Engineer: The binder covers a mostly helical surface of a HEAT repeat domain-containing protein from an Acidobacteriota bacterium.

The target sequence is: MEDLNSFVVYNLQRLKTAEYDDAYHRLIEADDAVIPFLIEAFRVEPHSATRASLVEIIWQHRVPETIYFLSEALDDNHPEVWKSALDGFVTLGSPAAIQVLELVRQRIWAGSQAKSDRIAWIDEAIEQIRHGPFA

The starting nanobody is: QVQLVESGGGLVQAGGSLRLSCAASGFTDNILEMHWYRQAPGKEREWVAAILTGSDNTHYADSVKGRFTISRDNAKNTVYLQMNSLKPEDTAVYYCNVLAFPSPEVAEQYWGQGTQVTVSA

The two are predicted to dock like this:
């Protein structure tokens, strides 16, 4: 039986190489038990493109509990990362996802005038959840 | 059930410091964010600061940035607000707020009863 940590470490390195597509598919098709290892990898990953890929890989597992992590990823400074997190909220599509997005919207509104672009993306994600297939 | 208890408020002269605490009890490990809000006389409640429990990332309202610091004790569900260089306009009731998930499908906000901070000229 494969060691999950070794499996994740191996494929994480490949995400940074020409083997990206194979590594990506191996990670999204893996057992949901890899998710905690992927989250830890996100937290220490210095490259925003790799962090954005990790966010997508995590929410592609379709596990509702990933909403806790997506809230962390939404706070990332790089747009490619928080946009990937927003895609995750839309994919989950739960009432809790809307509640989180509204609170984050409130914080961003109160804390910065230069972040109106992020607010617009959050508003669009909320609309997609409200008008999605489960609305 | 869940409880939020603020403490540390009081009267202080302008330029002074205070440290607020909020002890959260009755929660599981599903606390997502811990916040401070404030409400000055005749004004609407305004957001002050947040700390995200997963990352410990912190955020501040522009009016307090550089003067206030939010932190928490990882072993306890306790959040702190260190308030330095206090100004009379910081006078308000300060409220603790927690966003938590009883389940992945349900998010709930919980509020404390507030602690008064008064900054004299």
């Amino acid at each position: 039986m494969e060691d999950l940590n070794s499996f994740v470490v191996y494929n994480l390195q490949r995400l940074k190489t020409a083997e990206y597509d194979d590594a990506y598919h191996r990670l999204i098709e893996a057992d949901d038990a890899v998710i905690p290892f992927l989250i830890e990898a996100f937290r220490v990953e210095p490259h925003s493109a790799t962090r954005a890929s990790l966010v997508e890989i995590i929410w592609q597992h379709r596990v509702p509990e990933t909403i806790y992590f997506l809230s962390e990823a939404l706070d990332d400074n790089h747009p490619e990362v928080w946009k990937s997190a927003l895609d995750g909220f839309v994919t989950l599509g739960s009432p809790a996802a809307i509640q989180v997005l509204e609170l984050v919207r409130q914080r961003i509104w109160a804390g910065s005038q230069a972040k109106s672009d992020r607010i617009a993306w959050i508003d669009e994600a909320i609309e997609q959840i409200r008008h999605g297939p489960f609305a | 059930q869940v409880q939020l208890v603020e403490s540390g408020g009081g009267l202080v002269q302008a330029g002074g410091s205070l440290r607020l605490s909020c002890a959260a009890s009755g929660f599981t490990d599903n606390i997502l964010e811990m916040h401070w809000y404030r409400q000055a006389p005749g004004k609407e409640r305004e957001w002050v600061a947040a700390i995200l429990t997963g990352s410990d990332n912190t955020h501040y309202a522009d009016s307090v940035k550089g003067r206030f610091t939010i932190s928490r004790d990882n072993a306890k569900n306790t959040v702190y607000l260190q308030m330095n260089s206090l100004k009379p306009e910081d006078t308000a009731v300060y409220y603790c707020n927690v966003l938590a998930f009883p389940s992945p499908e349900v998010a709930e906000q919980y509020w404390g009863q507030g602690t008064q901070v008064t900054v004299s000229a």

Analyst: That surface mixes nonpolar and charged side chains. Numbering runs sequentially along each chain, without an antibody scheme. All structures and binding outcomes here are computed, and none is measured.

Engineer: What does H35S+H59I do in the first trial?

Analyst: Computed binding goes down. The binder's His35 rests against target Arg107, which serine fails to reach. Ile59 still touches target Asp75 but cannot keep histidine's hydrogen bond. The framework's Tyr37 also loses its bond to target Gln106. Either mutation could be responsible.

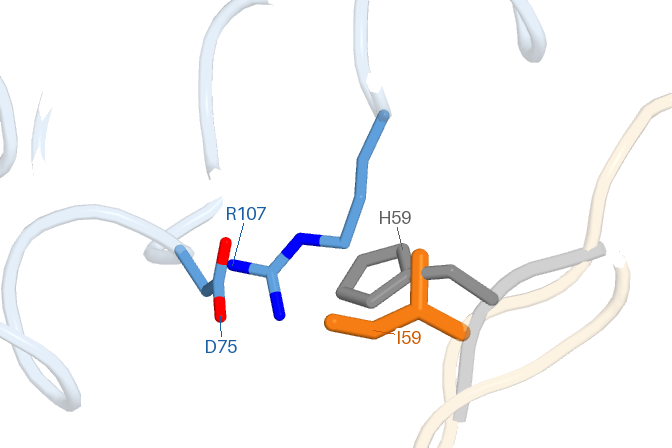
H59I near target Asp75 and Arg107, with the old side chain gray, the new one orange and target residues blue. Only one of the repeated predictions is pictured each time, with dashes for its possible hydrogen bonds; the text counts only contacts that most of the models share.

Engineer: And L32D+P104R?

Analyst: The predicted effect is strongly negative, and no reliable complex emerges. In the parent sequence, Leu32 lies against target Ser71 and Val100, and Pro104 against target Pro64 and Glu65. Putting charges into these close contacts may be costly.

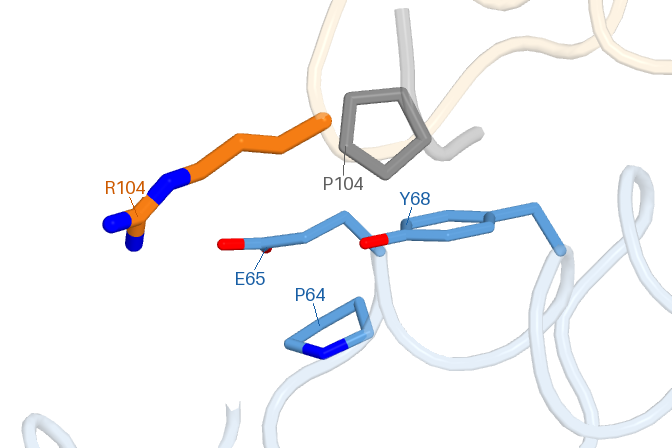
P104R with target Pro64, Glu65 and Tyr68.

Engineer: How does N30Q+S55W+F101Y+V106A fare?

Analyst: It comes out far behind in the prediction, with its placement uncertain. The parent's Asn30 and Val106 only graze the target, while Ser55 meets target Glu72 and Phe101 nestles among target Ile67, Tyr68, Ala96 and Val100. A bulky tryptophan or a buried hydroxyl might fit poorly, but neither is isolated.

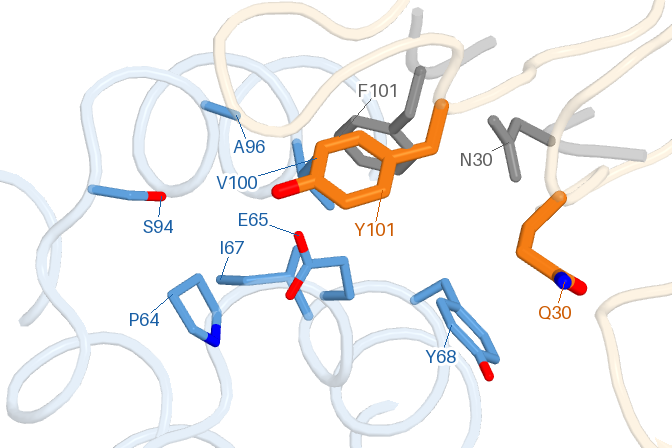
F101Y and N30Q with target residues including Ile67, Tyr68, Ala96 and Val100.

Engineer: What about E33M+S55T?

Analyst: The modelled interface deteriorates. The binder's Glu33 forms a salt bridge with target Arg107, which methionine merely leans against. Thr55 keeps serine's contact with target Glu72. Smaller contacts come and go elsewhere, and I suspect the charge pair is lost without enough in return.

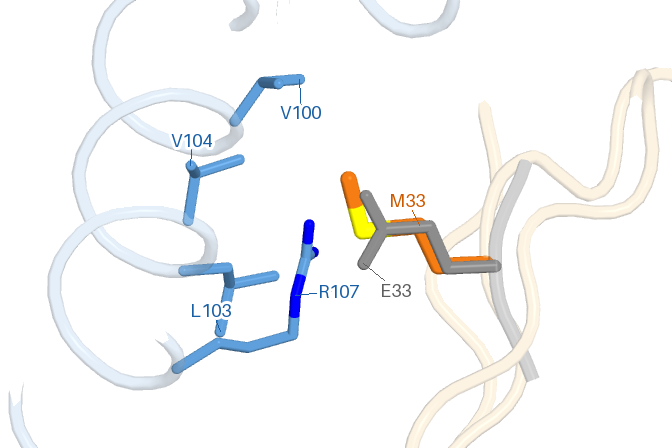
E33M with target Val100, Leu103, Val104 and Arg107.

Engineer: And N57T alone?

Analyst: It is predicted to be harmful. Asn57 in CDR2 hydrogen-bonds to target Asp75, whereas threonine hardly reaches it, probably because its polar group sits closer to the backbone. A new contact between binder Leu32 and target Tyr68 does not compensate.

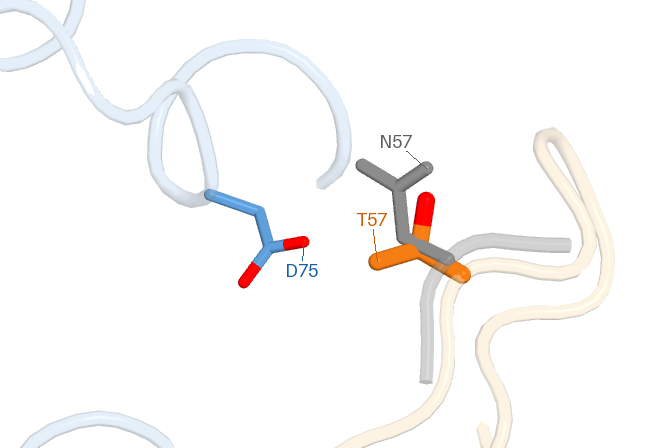
N57T beside target Asp75.

Engineer: What happens with L32F?

Analyst: Computed binding goes down sharply. Leucine in this CDR1 position fits against target Ser71 and Val100, but the ring lies on Tyr68 instead. Binder Leu52 shifts from target Asp75 to Glu72, and binder Pro104 leaves target Pro64. Although binder Glu33 gains a hydrogen bond to Ser71, the ring seems too large for the site.

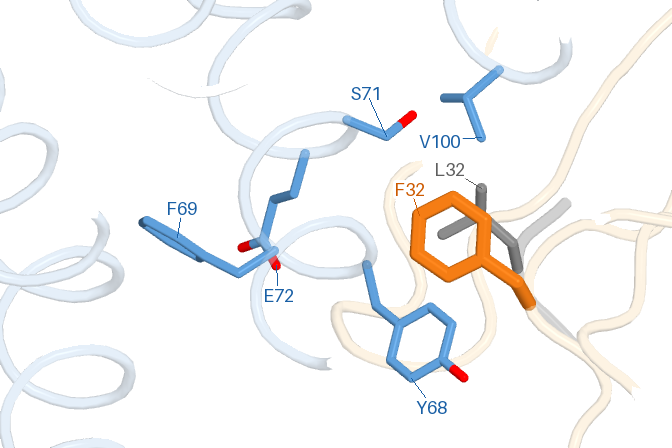
L32F with target Tyr68, Phe69, Ser71, Glu72 and Val100.

Engineer: What does E105H do?

Analyst: It is predicted to be harmless, with no real gain, so the parent sequence stays. Glu105 in CDR3 skims target Pro64, Ser94, Pro95 and Ala96, while histidine settles against Pro64. The negative charge appears dispensable here.

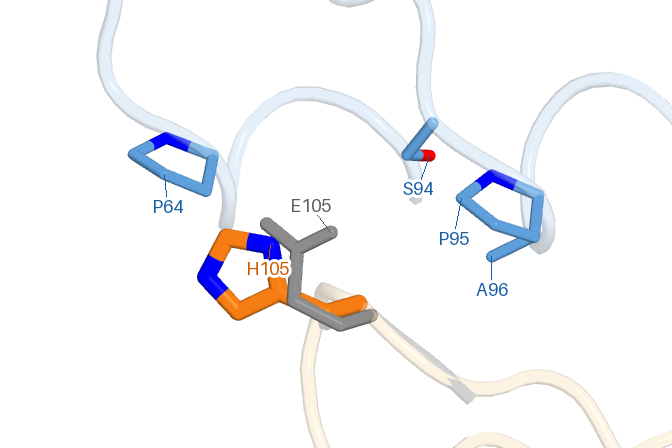
E105H with target Pro64, Ser94, Pro95 and Ala96.

Engineer: And G54Y?

Analyst: Computed binding goes up, and this becomes the parent sequence. Gly54 in CDR2 scarcely meets target Arg43 and Glu72. Tyrosine lies against target Ser71 and Glu72 and hydrogen-bonds to the Ser71 backbone. Filling that space apparently outweighs the packing lost between binder His35 and target Arg107, and between binder His59 and target Asp75.

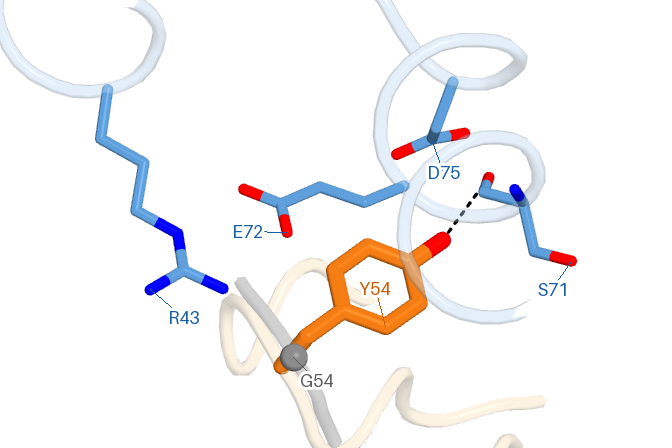
G54Y with target Arg43, Ser71, Glu72 and Asp75.

Engineer: How does E33F+F101L+S103N+V106W compare?

Analyst: It comes out ahead in the prediction, and all four mutations carry forward. Phe33 trades the salt bridge for a broad contact with target Val100, Leu103, Val104 and Arg107. That nonpolar coverage may supply what methionine did not, though no mutation can be credited separately.

Leu101 keeps only target Tyr68 among phenylalanine's partners. Asn103 makes no lasting contact, where serine brushed Tyr68, and Trp106 rests on target Pro95, where valine only skimmed nearby residues. Binder Asn30 and Leu32 gain contacts with Tyr68, while Tyr54 loses its bond to target Ser71.

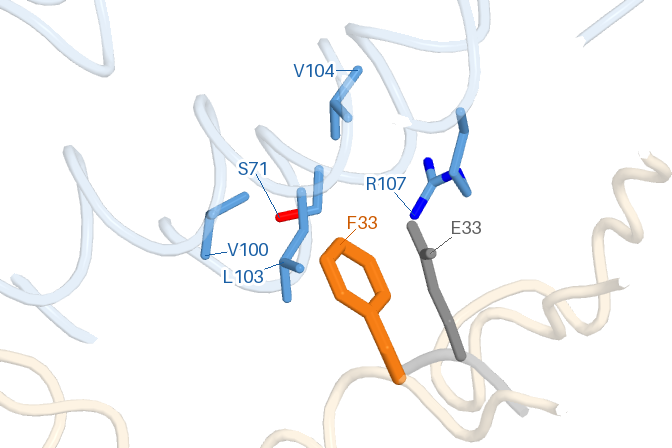
E33F with target Ser71, Val100, Leu103, Val104 and Arg107.

Engineer: What about L32I+L101R+P104A+A107P?

Analyst: The predicted effect is heavily negative, leaving no dependable structure. The parent's Leu32 and Leu101 flank target Tyr68, Pro104 covers target Pro64 and Glu65, and Ala107 bonds through its backbone to target Gln99. Reshaped side chains or arginine's charge could spoil the fit, but the cause is unresolved.

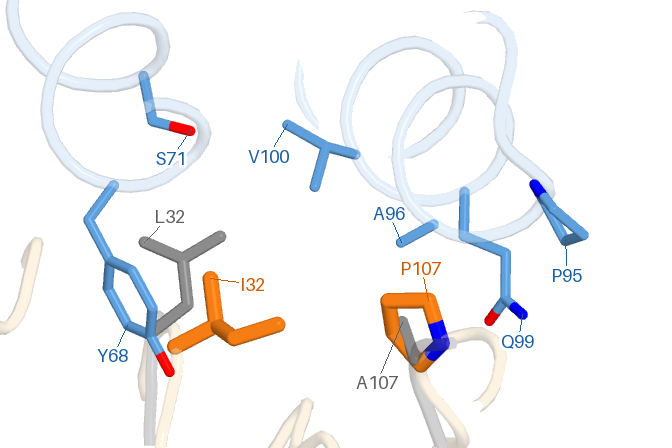
A107P and L32I overlaid on the parent's pose, with target Tyr68, Ser71, Pro95, Ala96, Gln99 and Val100.

Engineer: And P104G by itself?

Analyst: The modelled interface deteriorates badly. Glycine loses proline's contacts with target Pro64 and Glu65, and binder Leu32 and Glu105 slip off target Ser71 and Ser94, respectively. Proline probably both supplies surface and stiffens CDR3, which fits the poor predictions for the variants containing arginine or alanine here.

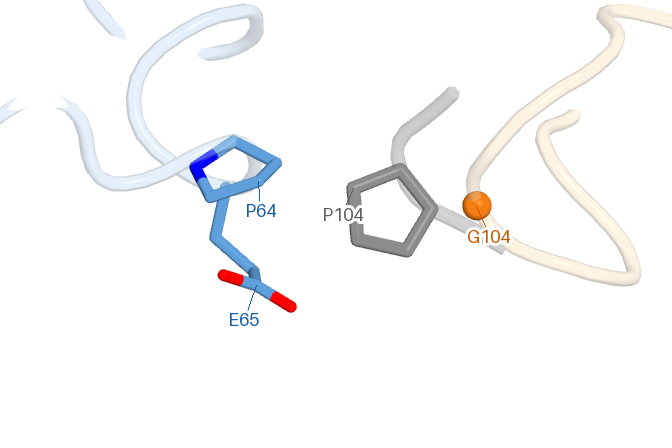
P104G beside target Pro64 and Glu65.

Engineer: What does F33Y+L52I+Y54H+L101P give?

Analyst: Computed binding goes down steeply, and the binder cannot be placed reliably. In the parent sequence, Phe33 covers the patch around target Val100, Leu52 touches target Ser71, Tyr54 now lies on target Tyr68 and Phe69, and Leu101 meets Tyr68. A hydroxyl on the nonpolar patch or a proline bending CDR3 are possible causes.

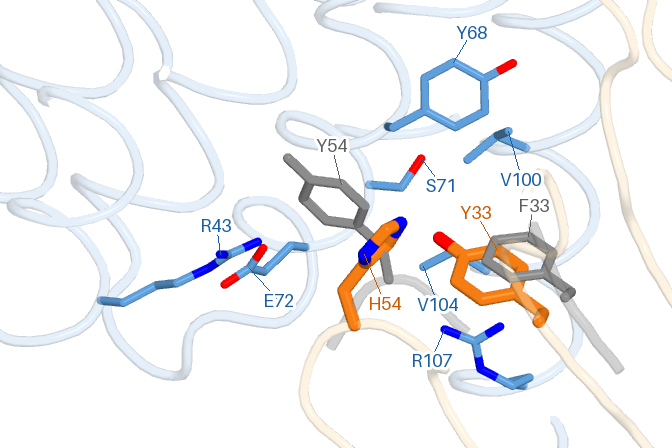
F33Y and Y54H with target residues including Tyr68, Glu72, Val100 and Arg107.

Engineer: And L52N+A107P?

Analyst: The pair is predicted to be helpful and joins the parent sequence. Asn52 hydrogen-bonds to target Ser71, which leucine only touched. Pro107 gives up alanine's backbone bond to target Gln99 but keeps contact with Ala96 and Gln99 and adds Pro95. Binder Gln109 now bonds to Gln99, though binder Asn30 loses its bond to target Tyr68. Either mutation may drive the gain, and A107P evidently can be accommodated despite its earlier appearance in a poor variant.

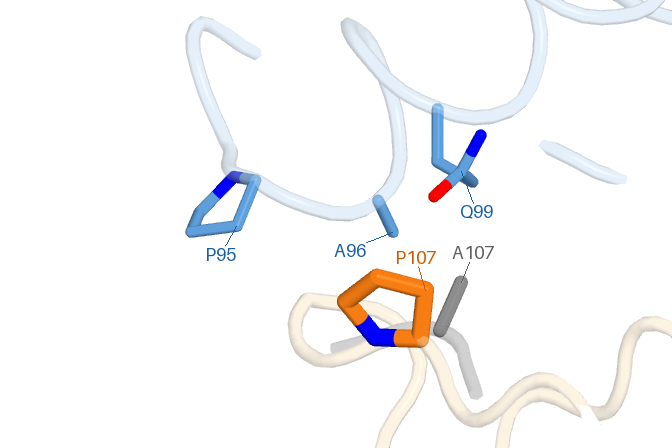
A107P with target Pro95, Ala96 and Gln99.

Engineer: How about A100K+E105D?

Analyst: It comes out well behind in the prediction, with no trustworthy arrangement. The parent's Ala100 has no stable target partner, while Glu105 now touches target Pro64 and Ser94 and bonds backbone to backbone with Ala96. Since histidine was tolerated at 105 earlier, lysine's bulk or aspartate's shortness may disturb the loop, but the contacts do not settle it.

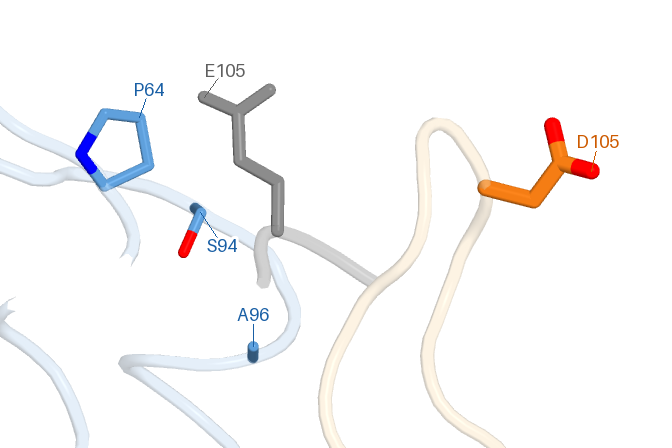
E105D overlaid on the parent's pose, with target Pro64, Ser94 and Ala96.

Engineer: What does F33L+Y54F+L101F+P107Y do?

Analyst: The modelled interface deteriorates severely, and its geometry is uncertain. The mutations shrink the ring covering target Val100, Leu103 and Val104, remove a hydroxyl near target Glu72, and enlarge the residues facing target Tyr68 and Pro95. Binder Phe101 fitted in earlier parents, so it is not inherently unsuitable, and the blame cannot be assigned.

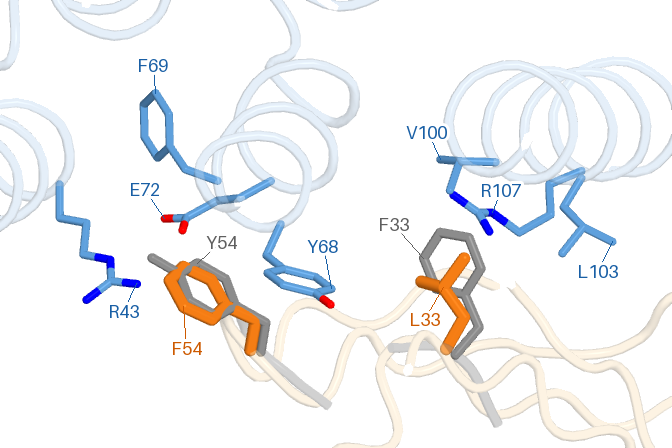
Y54F and F33L with target residues including Tyr68, Phe69, Glu72, Val100 and Leu103.

Engineer: Which design is best overall?

Analyst: The one carrying E33F+L52N+G54Y+F101L+S103N+V106W+A107P. Its predicted binding is far better than the starting design's, and its modelled interface is confident.

Its sequence is: QVQLVESGGGLVQAGGSLRLSCAASGFTDNILFMHWYRQAPGKEREWVAAINTYSDNTHYADSVKGRFTISRDNAKNTVYLQMNSLKPEDTAVYYCNVLALPNPEWPEQYWGQGTQVTVSA

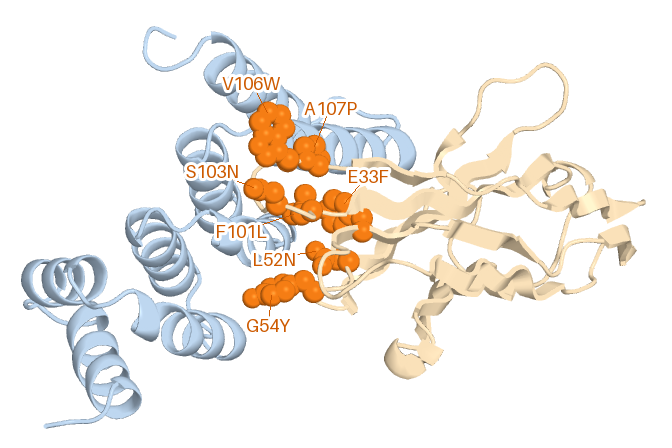
The whole final complex, with the target pale blue, the binder pale orange and side chains that differ from the start as orange spheres.

Engineer: What does this target want from a binder?

Analyst: The predictions favor well-fitted nonpolar side chains supported by hydrogen bonds. Binder Phe33 covers target Val100, Leu103 and Val104, while Leu32, Tyr54 and Leu101 gather around target Tyr68. Binder Pro104 sits on target Pro64 and Glu65, and Trp106 and Pro107 meet target Pro95. Polar partners suit target Ser71, Asp75, Gln99 and Gln106, supplied respectively by binder Asn52, Asn57 with His59, Gln109 and Tyr37.

Single mutations give the firmest guidance: the predictions favor tyrosine over glycine at binder position 54, and disfavor phenylalanine at 32, threonine at 57 and glycine at 104. More tentatively, they argue against adding charges at the binder's nonpolar contacts, or giving up the salt bridge to target Arg107 without broad packing in exchange.